An asparagine sits partway along one helix of the diacylglycerol/lipid kinase family protein from Weissella confusa, a polar side chain with greasy isoleucine and leucine for neighbours. That helix is the centre of the site for our binder, a 122-residue nanobody. Every structure and binding outcome here is computed rather than measured.

The target: MAKKMHYTFFVNPAARSGKSMVVWGEVEQFLKSTGVAFDSRLSTAPGELRKWAYQYAKYEDSADRQLVVVGGDGSLNEVINGLLLIQKEVSHWLIFQRDQETILHVLTVSQGRL

The starting nanobody: QVQLQESGGGLVQAGGSLRLSCAASGTTSNIFYKGWYRQAPGKERELVASILSSGTTDYADSVKGRFTISRDNAKNTVYLQMNSLKPEDTAVYYCAVLRISFSGGIKAKAYWGQGTQVTVSS

Backbone model:
Amino acid sequence: MAKKMHYTFFVNPAARSGKSMVVWGEVEQFLKSTGVAFDSRLSTAPGELRKWAYQYAKYEDSADRQLVVVGGDGSLNEVINGLLLIQKEVSHWLIFQRDQETILHVLTVSQGRL
Amino acid sequence: QVQLQESGGGLVQAGGSLRLSCAASGTTSNIFYKGWYRQAPGKERELVASILSSGTTDYADSVKGRFTISRDNAKNTVYLQMNSLKPEDTAVYYCAVLRISFSGGIKAKAYWGQGTQVTVSS
Repeated sequence: MAKKMHYTFFVNPAARSGKSMVVWGEVEQFLKSTGVAFDSRLSTAPGELRKWAYQYAKYEDSADRQLVVVGGDGSLNEVINGLLLIQKEVSHWLIFQRDQETILHVLTVSQGRL
Repeated sequence: QVQLQESGGGLVQAGGSLRLSCAASGTTSNIFYKGWYRQAPGKERELVASILSSGTTDYADSVKGRFTISRDNAKNTVYLQMNSLKPEDTAVYYCAVLRISFSGGIKAKAYWGQGTQVTVSS
């Protein structure tokens, strides 16, 4: 069996003029087809990603979890700013800005973890 | 392994200015986030300002209009220009960077400097 990582996705569906929702759709389809454990949160307002990142870093993060951001530069900046209020010096973060192909590649490699 | 060294702190009168610098050395490829945080005695660490490799910035509300983050990518250095300083800005200021590692996938590691003291007297 593959390693038991749980992926949490923070998604800003309005980012990049709506392209982030398309990216998320393809990533979600891949996750469901492979049985990878995941959850997702789709933002609806500025500042939500920062609050979720703070809560994630404080209460949810663990060695068996990885965080993925689907959005643009502003979304990424919000998430990082929230994480770094809490986060220790080393973290298992996955940070994506744009490309579903890149996200899918990383998920494939992470499941195979060499 | 990124080493960060802050400089430019010190004692300044209220209303004055300081410019902080943070120089990165070591494995500096793929740094995509640089930020300044501060922590006053007895308080939690807080965001001051951040900048992505794209140039996108963010600021804490308490410093907007007074502080400016900037960078010099050729020198692997991030700056914080602090104007109109107030006693409330007194803190240890830390720089942080995130670096993407390509070995083993897309992961980001945070690196922190040791901090520089800023003291604003009234």

Numbering runs sequentially along each chain, without an antibody scheme. The asparagine is the target's Asn81, with Asp73 and Asn77 to one side and Ile80, Leu84 and Leu85 close by. Swaps are always in the binder, and each candidate is built on the running best and compared with it.

The first candidate is Ala110→Tyr, in CDR3, where the alanine only grazes the target's Leu84 and Glu89. It is worth a look, because it is predicted to impair binding severely. No reliable pose emerges. A large ring may simply not fit where this loop runs alongside the target.

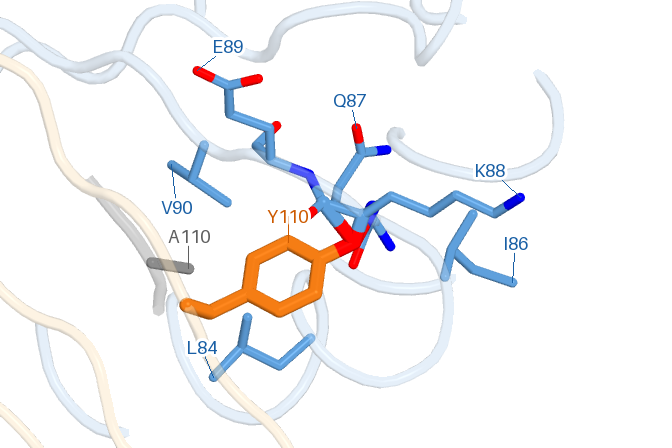
Ala110→Tyr near the target's Leu84 and Glu89, with the old side chain gray, the new one orange and target residues blue. Here and below, any dashes link polar atoms that lie close in one sampled model; the description keeps to bonds found in a majority of the models.

Next comes Asp58→Pro/Leu98→Glu. Asp58, in CDR2, forms a salt bridge with the target's Arg50 and a hydrogen bond to Asn81, while Leu98, in CDR3, rests on the target's Ile80 and Leu84. This candidate underperforms the running best in predicted binding and has no convincing placement. Proline cannot replace the aspartate's polar contacts, and glutamate brings charge to a greasy patch, so either could be responsible.

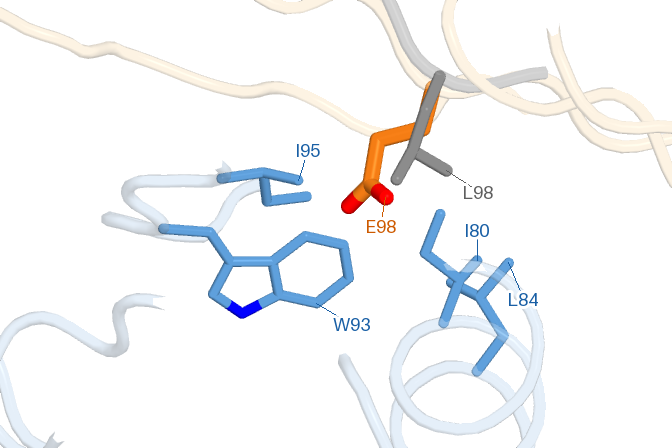
Leu98→Glu with the target's Ile80 and Leu84.

Tyr33→Met/Leu98→Phe changes two residues that share the target's Ile80 and Leu84. Tyr33, in CDR1, also hydrogen-bonds to Asn81. In silico, the pair looks like a major downgrade, and the pose is uncertain. Both replacements are hydrophobic, so greasiness alone seems insufficient. Methionine lacks the hydroxyl and phenylalanine needs more room, though their effects can't be separated.

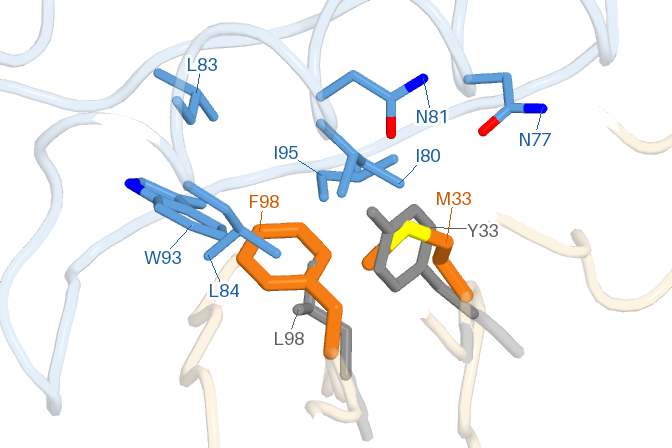
Tyr33→Met/Leu98→Phe around the target's Ile80, Asn81 and Leu84.

Ala108→Gln lengthens a CDR3 residue that just brushes the target's Ser91. Swapping it in is expected to leave the nanobody a stronger binder. The glutamine makes light contact with the target's Val90, Ser91, Trp93, Leu94 and Ile95. Its extra reach may help CDR3 settle against this stretch, though no firm interaction accounts for the gain. Gln108 joins the running best.

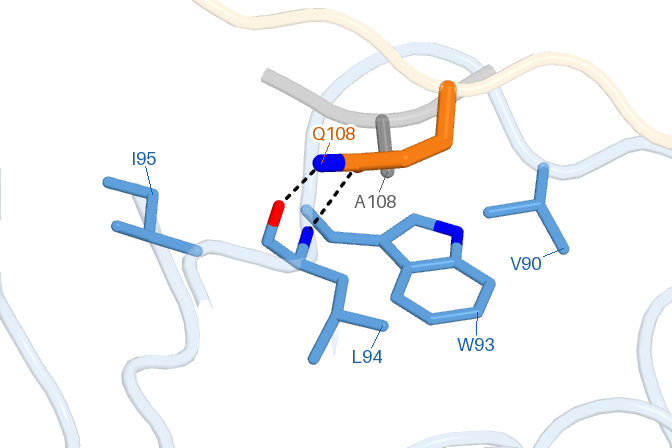
Ala108→Gln beside the target's Val90, Trp93, Leu94 and Ile95.

Leu98→Tyr replaces a leucine that now leans on the target's Ile80. With it applied, predicted binding is reduced. The tyrosine covers both Ile80 and Leu84, but over in CDR2, Leu52 loses the target's Leu76 and the Thr56 backbone loses its hydrogen bond to Asn77. The ring probably nudges the binder out of register, trading distant contacts for local ones.

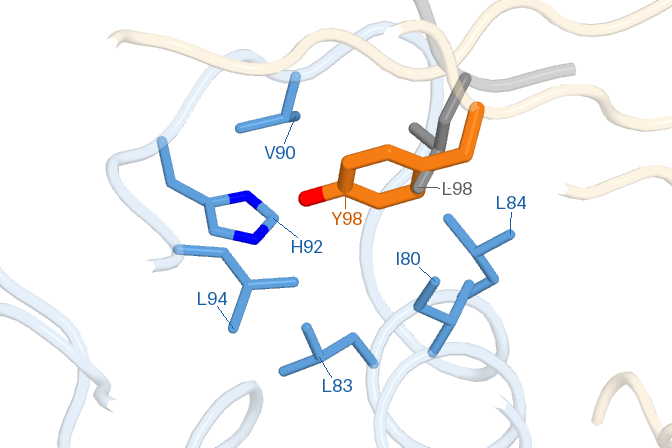
Leu98→Tyr near the target's Ile80 and Leu84.

Tyr33→Trp/Lys109→Val alters the tyrosine touching the target's Ile80, Leu84 and Asn81, along with a CDR3 lysine that pairs with the target's Glu89. The likely effect is that binding gets weaker. Tryptophan keeps the tyrosine's partners and adds a hydrogen bond to Asn77, while valine makes no lasting contact. The missing salt bridge is a plausible cause, but the bulkier ring could also carry a cost.

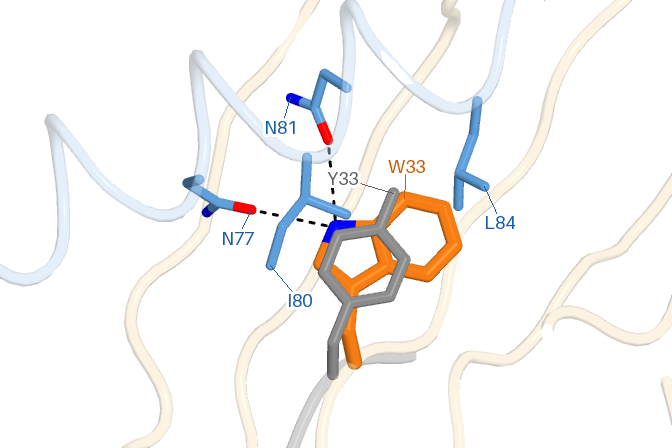
Tyr33→Trp with the target's Asn77, Ile80, Asn81 and Leu84.

Leu52→Tyr takes us to CDR2, where the leucine nestles against the target's Asp73, Leu76 and Asn77. This swap merits a look, because it sharply impairs modelled binding. The candidate finds no dependable pose, which suggests that the space against the helix suits a compact side chain better than a long, rigid ring.

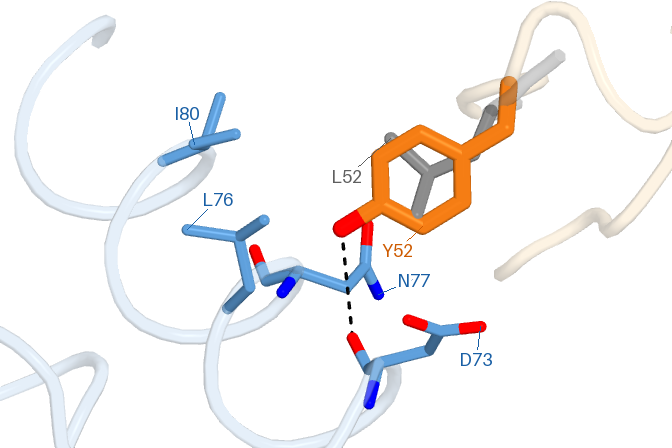
Leu52→Tyr facing the target's Asp73, Leu76 and Asn77.

Here is the binder carrying only Tyr33→Val, at the position that spans the target's Ile80, Leu84 and Asn81. It falls far short of the running best in predicted binding. The nanobody adopts a different pose, with the valine merely skimming the target's Phe96. Valine has neither the tyrosine's reach nor its hydroxyl, so this lone swap points to Tyr33 as an anchor.

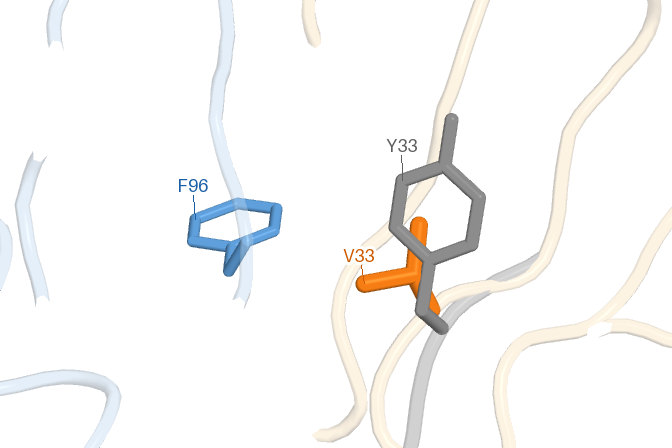
Tyr33→Val with the target's Phe96.

Tyr33→Lys/Gln108→Phe changes that same tyrosine and the glutamine lying lightly along the target's Val90, Ser91 and Trp93 to Ile95. Checked in silico, it looks like a steep downgrade, with no trustworthy pose. Lysine would put a charge beside Ile80 and Leu84. Losing the tyrosine could be explanation enough, so we learn little about phenylalanine at 108.

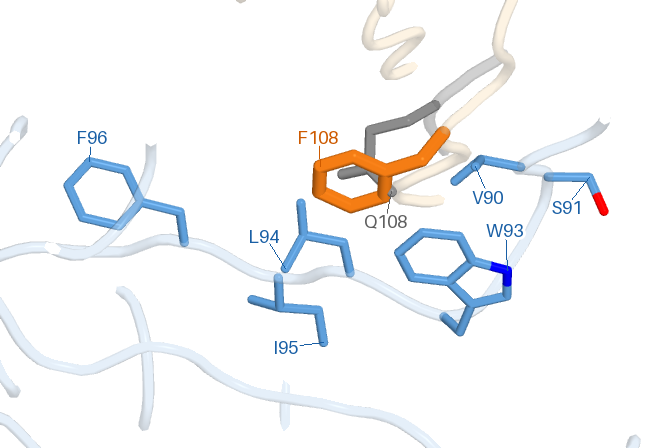
Gln108→Phe near the target's Val90, Ser91, Trp93 and Leu94.

In Phe32→Val/Leu52→Glu, the CDR1 phenylalanine starts out against the target's Ile80, and the leucine against Asp73, Leu76 and Asn77. Swapping in both should leave a much weaker binder, by prediction. No clear pose survives. Glutamate may be repelled by Asp73, and valine offers less surface to Ile80; both could contribute.

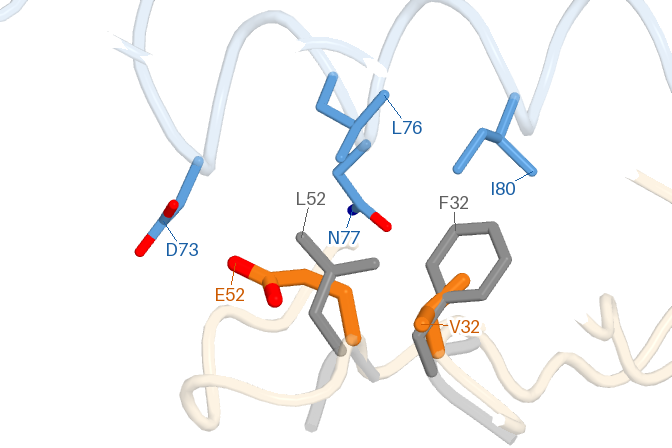
Phe32→Val/Leu52→Glu around the target's Asp73, Leu76, Asn77 and Ile80.

Ser50→Asn enlarges a CDR2 residue that hydrogen-bonds to the target's Asn77 and Asn81. With this applied, computed binding is reduced. The new asparagine keeps both partners, and the binder's Tyr37 gains a hydrogen bond to Asn81. However, Asp58 loses its bond to Asn81, and the Thr56 backbone its bond to Asn77. Serine's small size probably lets its neighbours get close enough to share these asparagines.

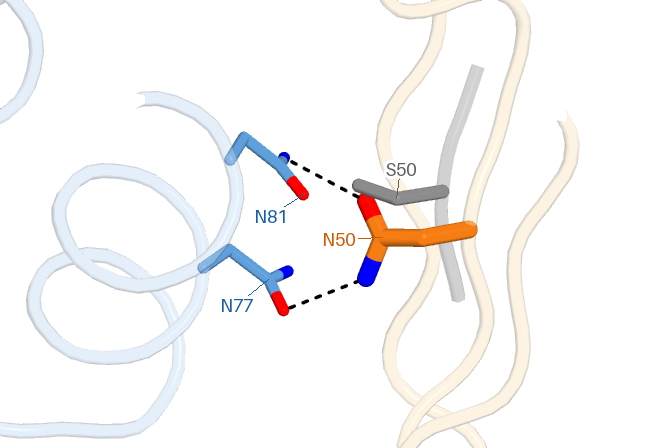
Ser50→Asn with the target's Asn77 and Asn81.

Ser54→Arg/Tyr59→Asp stays within CDR2. The serine hydrogen-bonds to the target's Asp73, and the tyrosine hardly reaches the target's Arg50. The likely effect is that binding gets neither stronger nor weaker, and the running best stays. Arg54 forms a salt bridge with Asp73 but also approaches the target's Arg98, while Asp59 has no consistent partner. Attraction and repulsion may cancel, or one swap may mask the other.

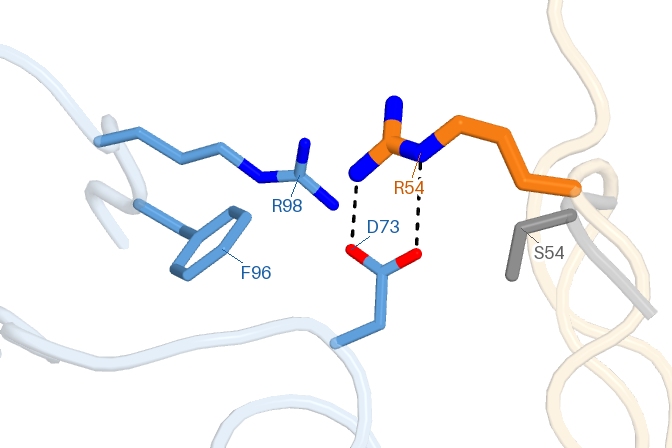
Ser54→Arg near the target's Asp73, Phe96 and Arg98.

Ser54→Thr/Ala110→Met changes the same partner of the target's Asp73, plus the alanine that now skirts Leu84, Lys88 and Val90 on the target. The pair is worth examining, because it is predicted to impair binding. Threonine keeps the hydrogen bond and presses against Asp73, and methionine settles on Leu84, but the binder's Leu52 slips off Leu76. Together with the earlier tyrosine, this hints that bulk at 110 is unwelcome, although threonine may share the blame.

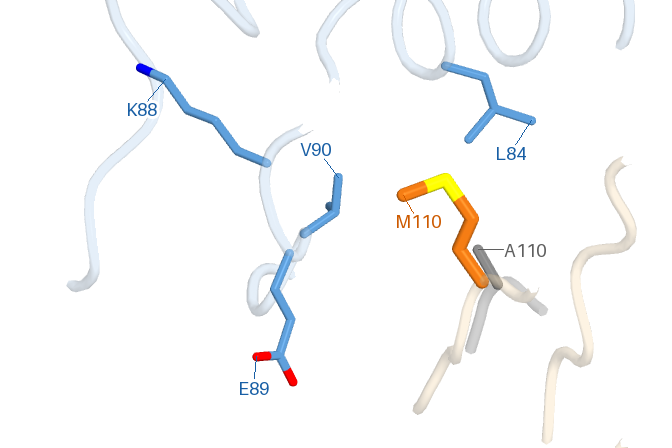
Ala110→Met beside the target's Leu84, Lys88, Glu89 and Val90.

Gly104→Arg/Ile106→Val sits in CDR3, where the glycine has no regular partner and the isoleucine makes glancing contact with the target's Val106. This candidate outperforms the running best in modelled binding. Arg104 brushes the target's Trp93 and Val106, and the new valine also grazes Trp93. Elsewhere, Tyr33 adds packing against Asn81 and Leu52 lets go of Leu76. These faint contacts don't explain the gain; a change in loop shape is one possibility. Both swaps are carried forward.

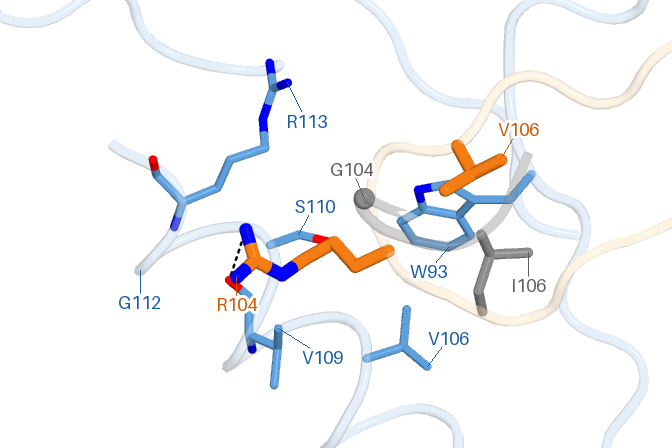
Gly104→Arg/Ile106→Val near the target's Trp93 and Val106.

Ser54→Arg/Phe102→Pro replaces the serine bonded to the target's Asp73 and a CDR3 phenylalanine resting on the target's Phe96. In silico, it looks like an upgrade. Arg54 again forms a salt bridge with Asp73, this time with no sign of the close approach to the target's Arg98. Pro102 only skims the target's Leu94, and Tyr33 gives up its extra packing on Asn81. The charge pair may help, and proline may stiffen the loop, but neither is tested alone. Both enter the running best.

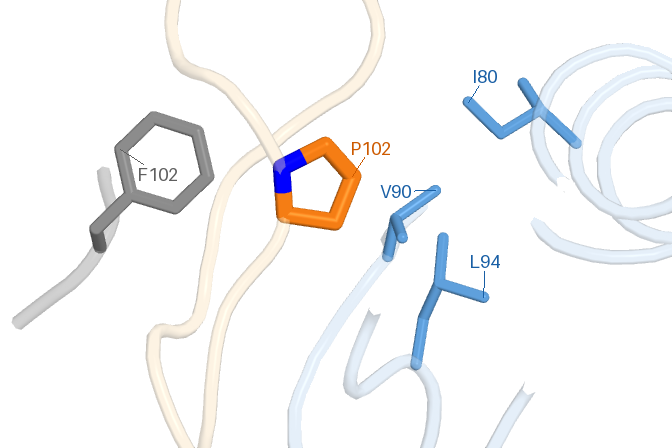
Phe102→Pro with the target's Ile80, Val90 and Leu94.

Leu52→Asn puts a polar group of similar size where leucine lies against the target's Asp73 and Asn77. Swapping it in is predicted to leave a far weaker binder. The asparagine hydrogen-bonds to Asn77, while the binder's Thr56 gains a bond to Asp73 and its Lys109 packs against Glu89. These apparently cannot replace leucine's snug nonpolar fit. Considering the tyrosine too, this position seems sensitive to both shape and polarity.

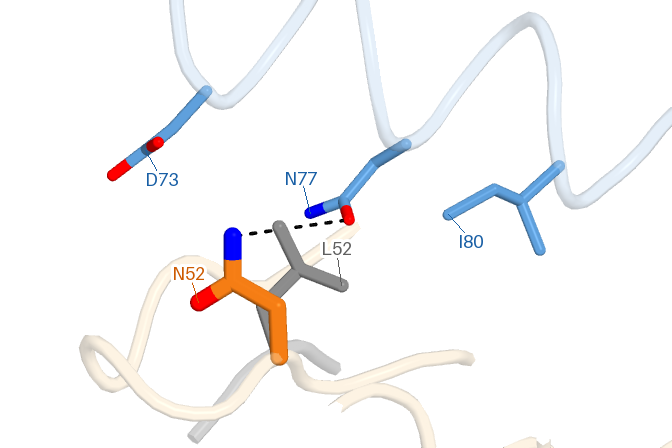
Leu52→Asn with the target's Asp73, Asn77 and Ile80.

Tyr33→Ala/Arg104→Ser trims the tyrosine that contacts the target's Ile80, Leu84 and Asn81, and the arginine that lightly touches the target's Thr102, His105 and Val106. With both applied, binding is expected to be greatly reduced. No credible pose is found. That fits the result for valine at 33, although losing the arginine may add to the damage.

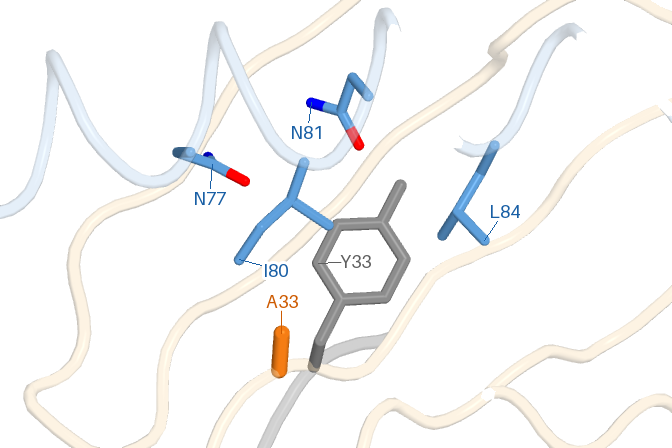
Tyr33→Ala facing the target's Asn77, Ile80, Asn81 and Leu84.

The overall best therefore carries Ser54→Arg/Phe102→Pro/Gly104→Arg/Ile106→Val/Ala108→Gln. Its predicted binding is far better than the starting nanobody's, with moderate confidence in the modelled interface.

Its sequence: QVQLQESGGGLVQAGGSLRLSCAASGTTSNIFYKGWYRQAPGKERELVASILSRGTTDYADSVKGRFTISRDNAKNTVYLQMNSLKPEDTAVYYCAVLRISPSRGVKQKAYWGQGTQVTVSS

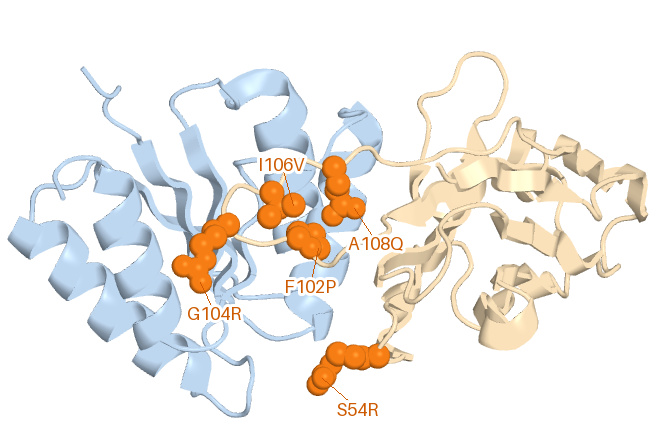
The whole final complex, with the target pale blue, the binder pale orange and the side chains that differ from the start as orange spheres.

What does this target want? The predictions favor a binder that covers the helix's greasy face while satisfying its asparagines. Tyrosine at binder position 33 does both, lying on Ile80 and Leu84 and bonding to Asn81. The binder's Phe32, Tyr37, Leu98 and Trp112 extend the hydrophobic cover from the target's Leu76 to Leu85. In CDR2, the preferred arrangement is a compact, nonpolar leucine at 52, a small serine at 50 for Asn77 and Asn81, and an aspartate at 58 for the target's Arg50 and Asn81. Position 54 needs a partner for Asp73, with arginine favored in the company of Pro102.

CDR3 appears to offer the most room for change. In the final model, the binder's Gln108 and Ala110 make backbone hydrogen bonds to the backbone of the target's Val90 and Lys88, respectively, and a small side chain at 110 seems to suit that close approach. The predictions argue against shrinking Tyr33, putting a ring or polar group at 52, and adding bulk at 50, 98 or 110, even when the larger side chain makes attractive contacts of its own.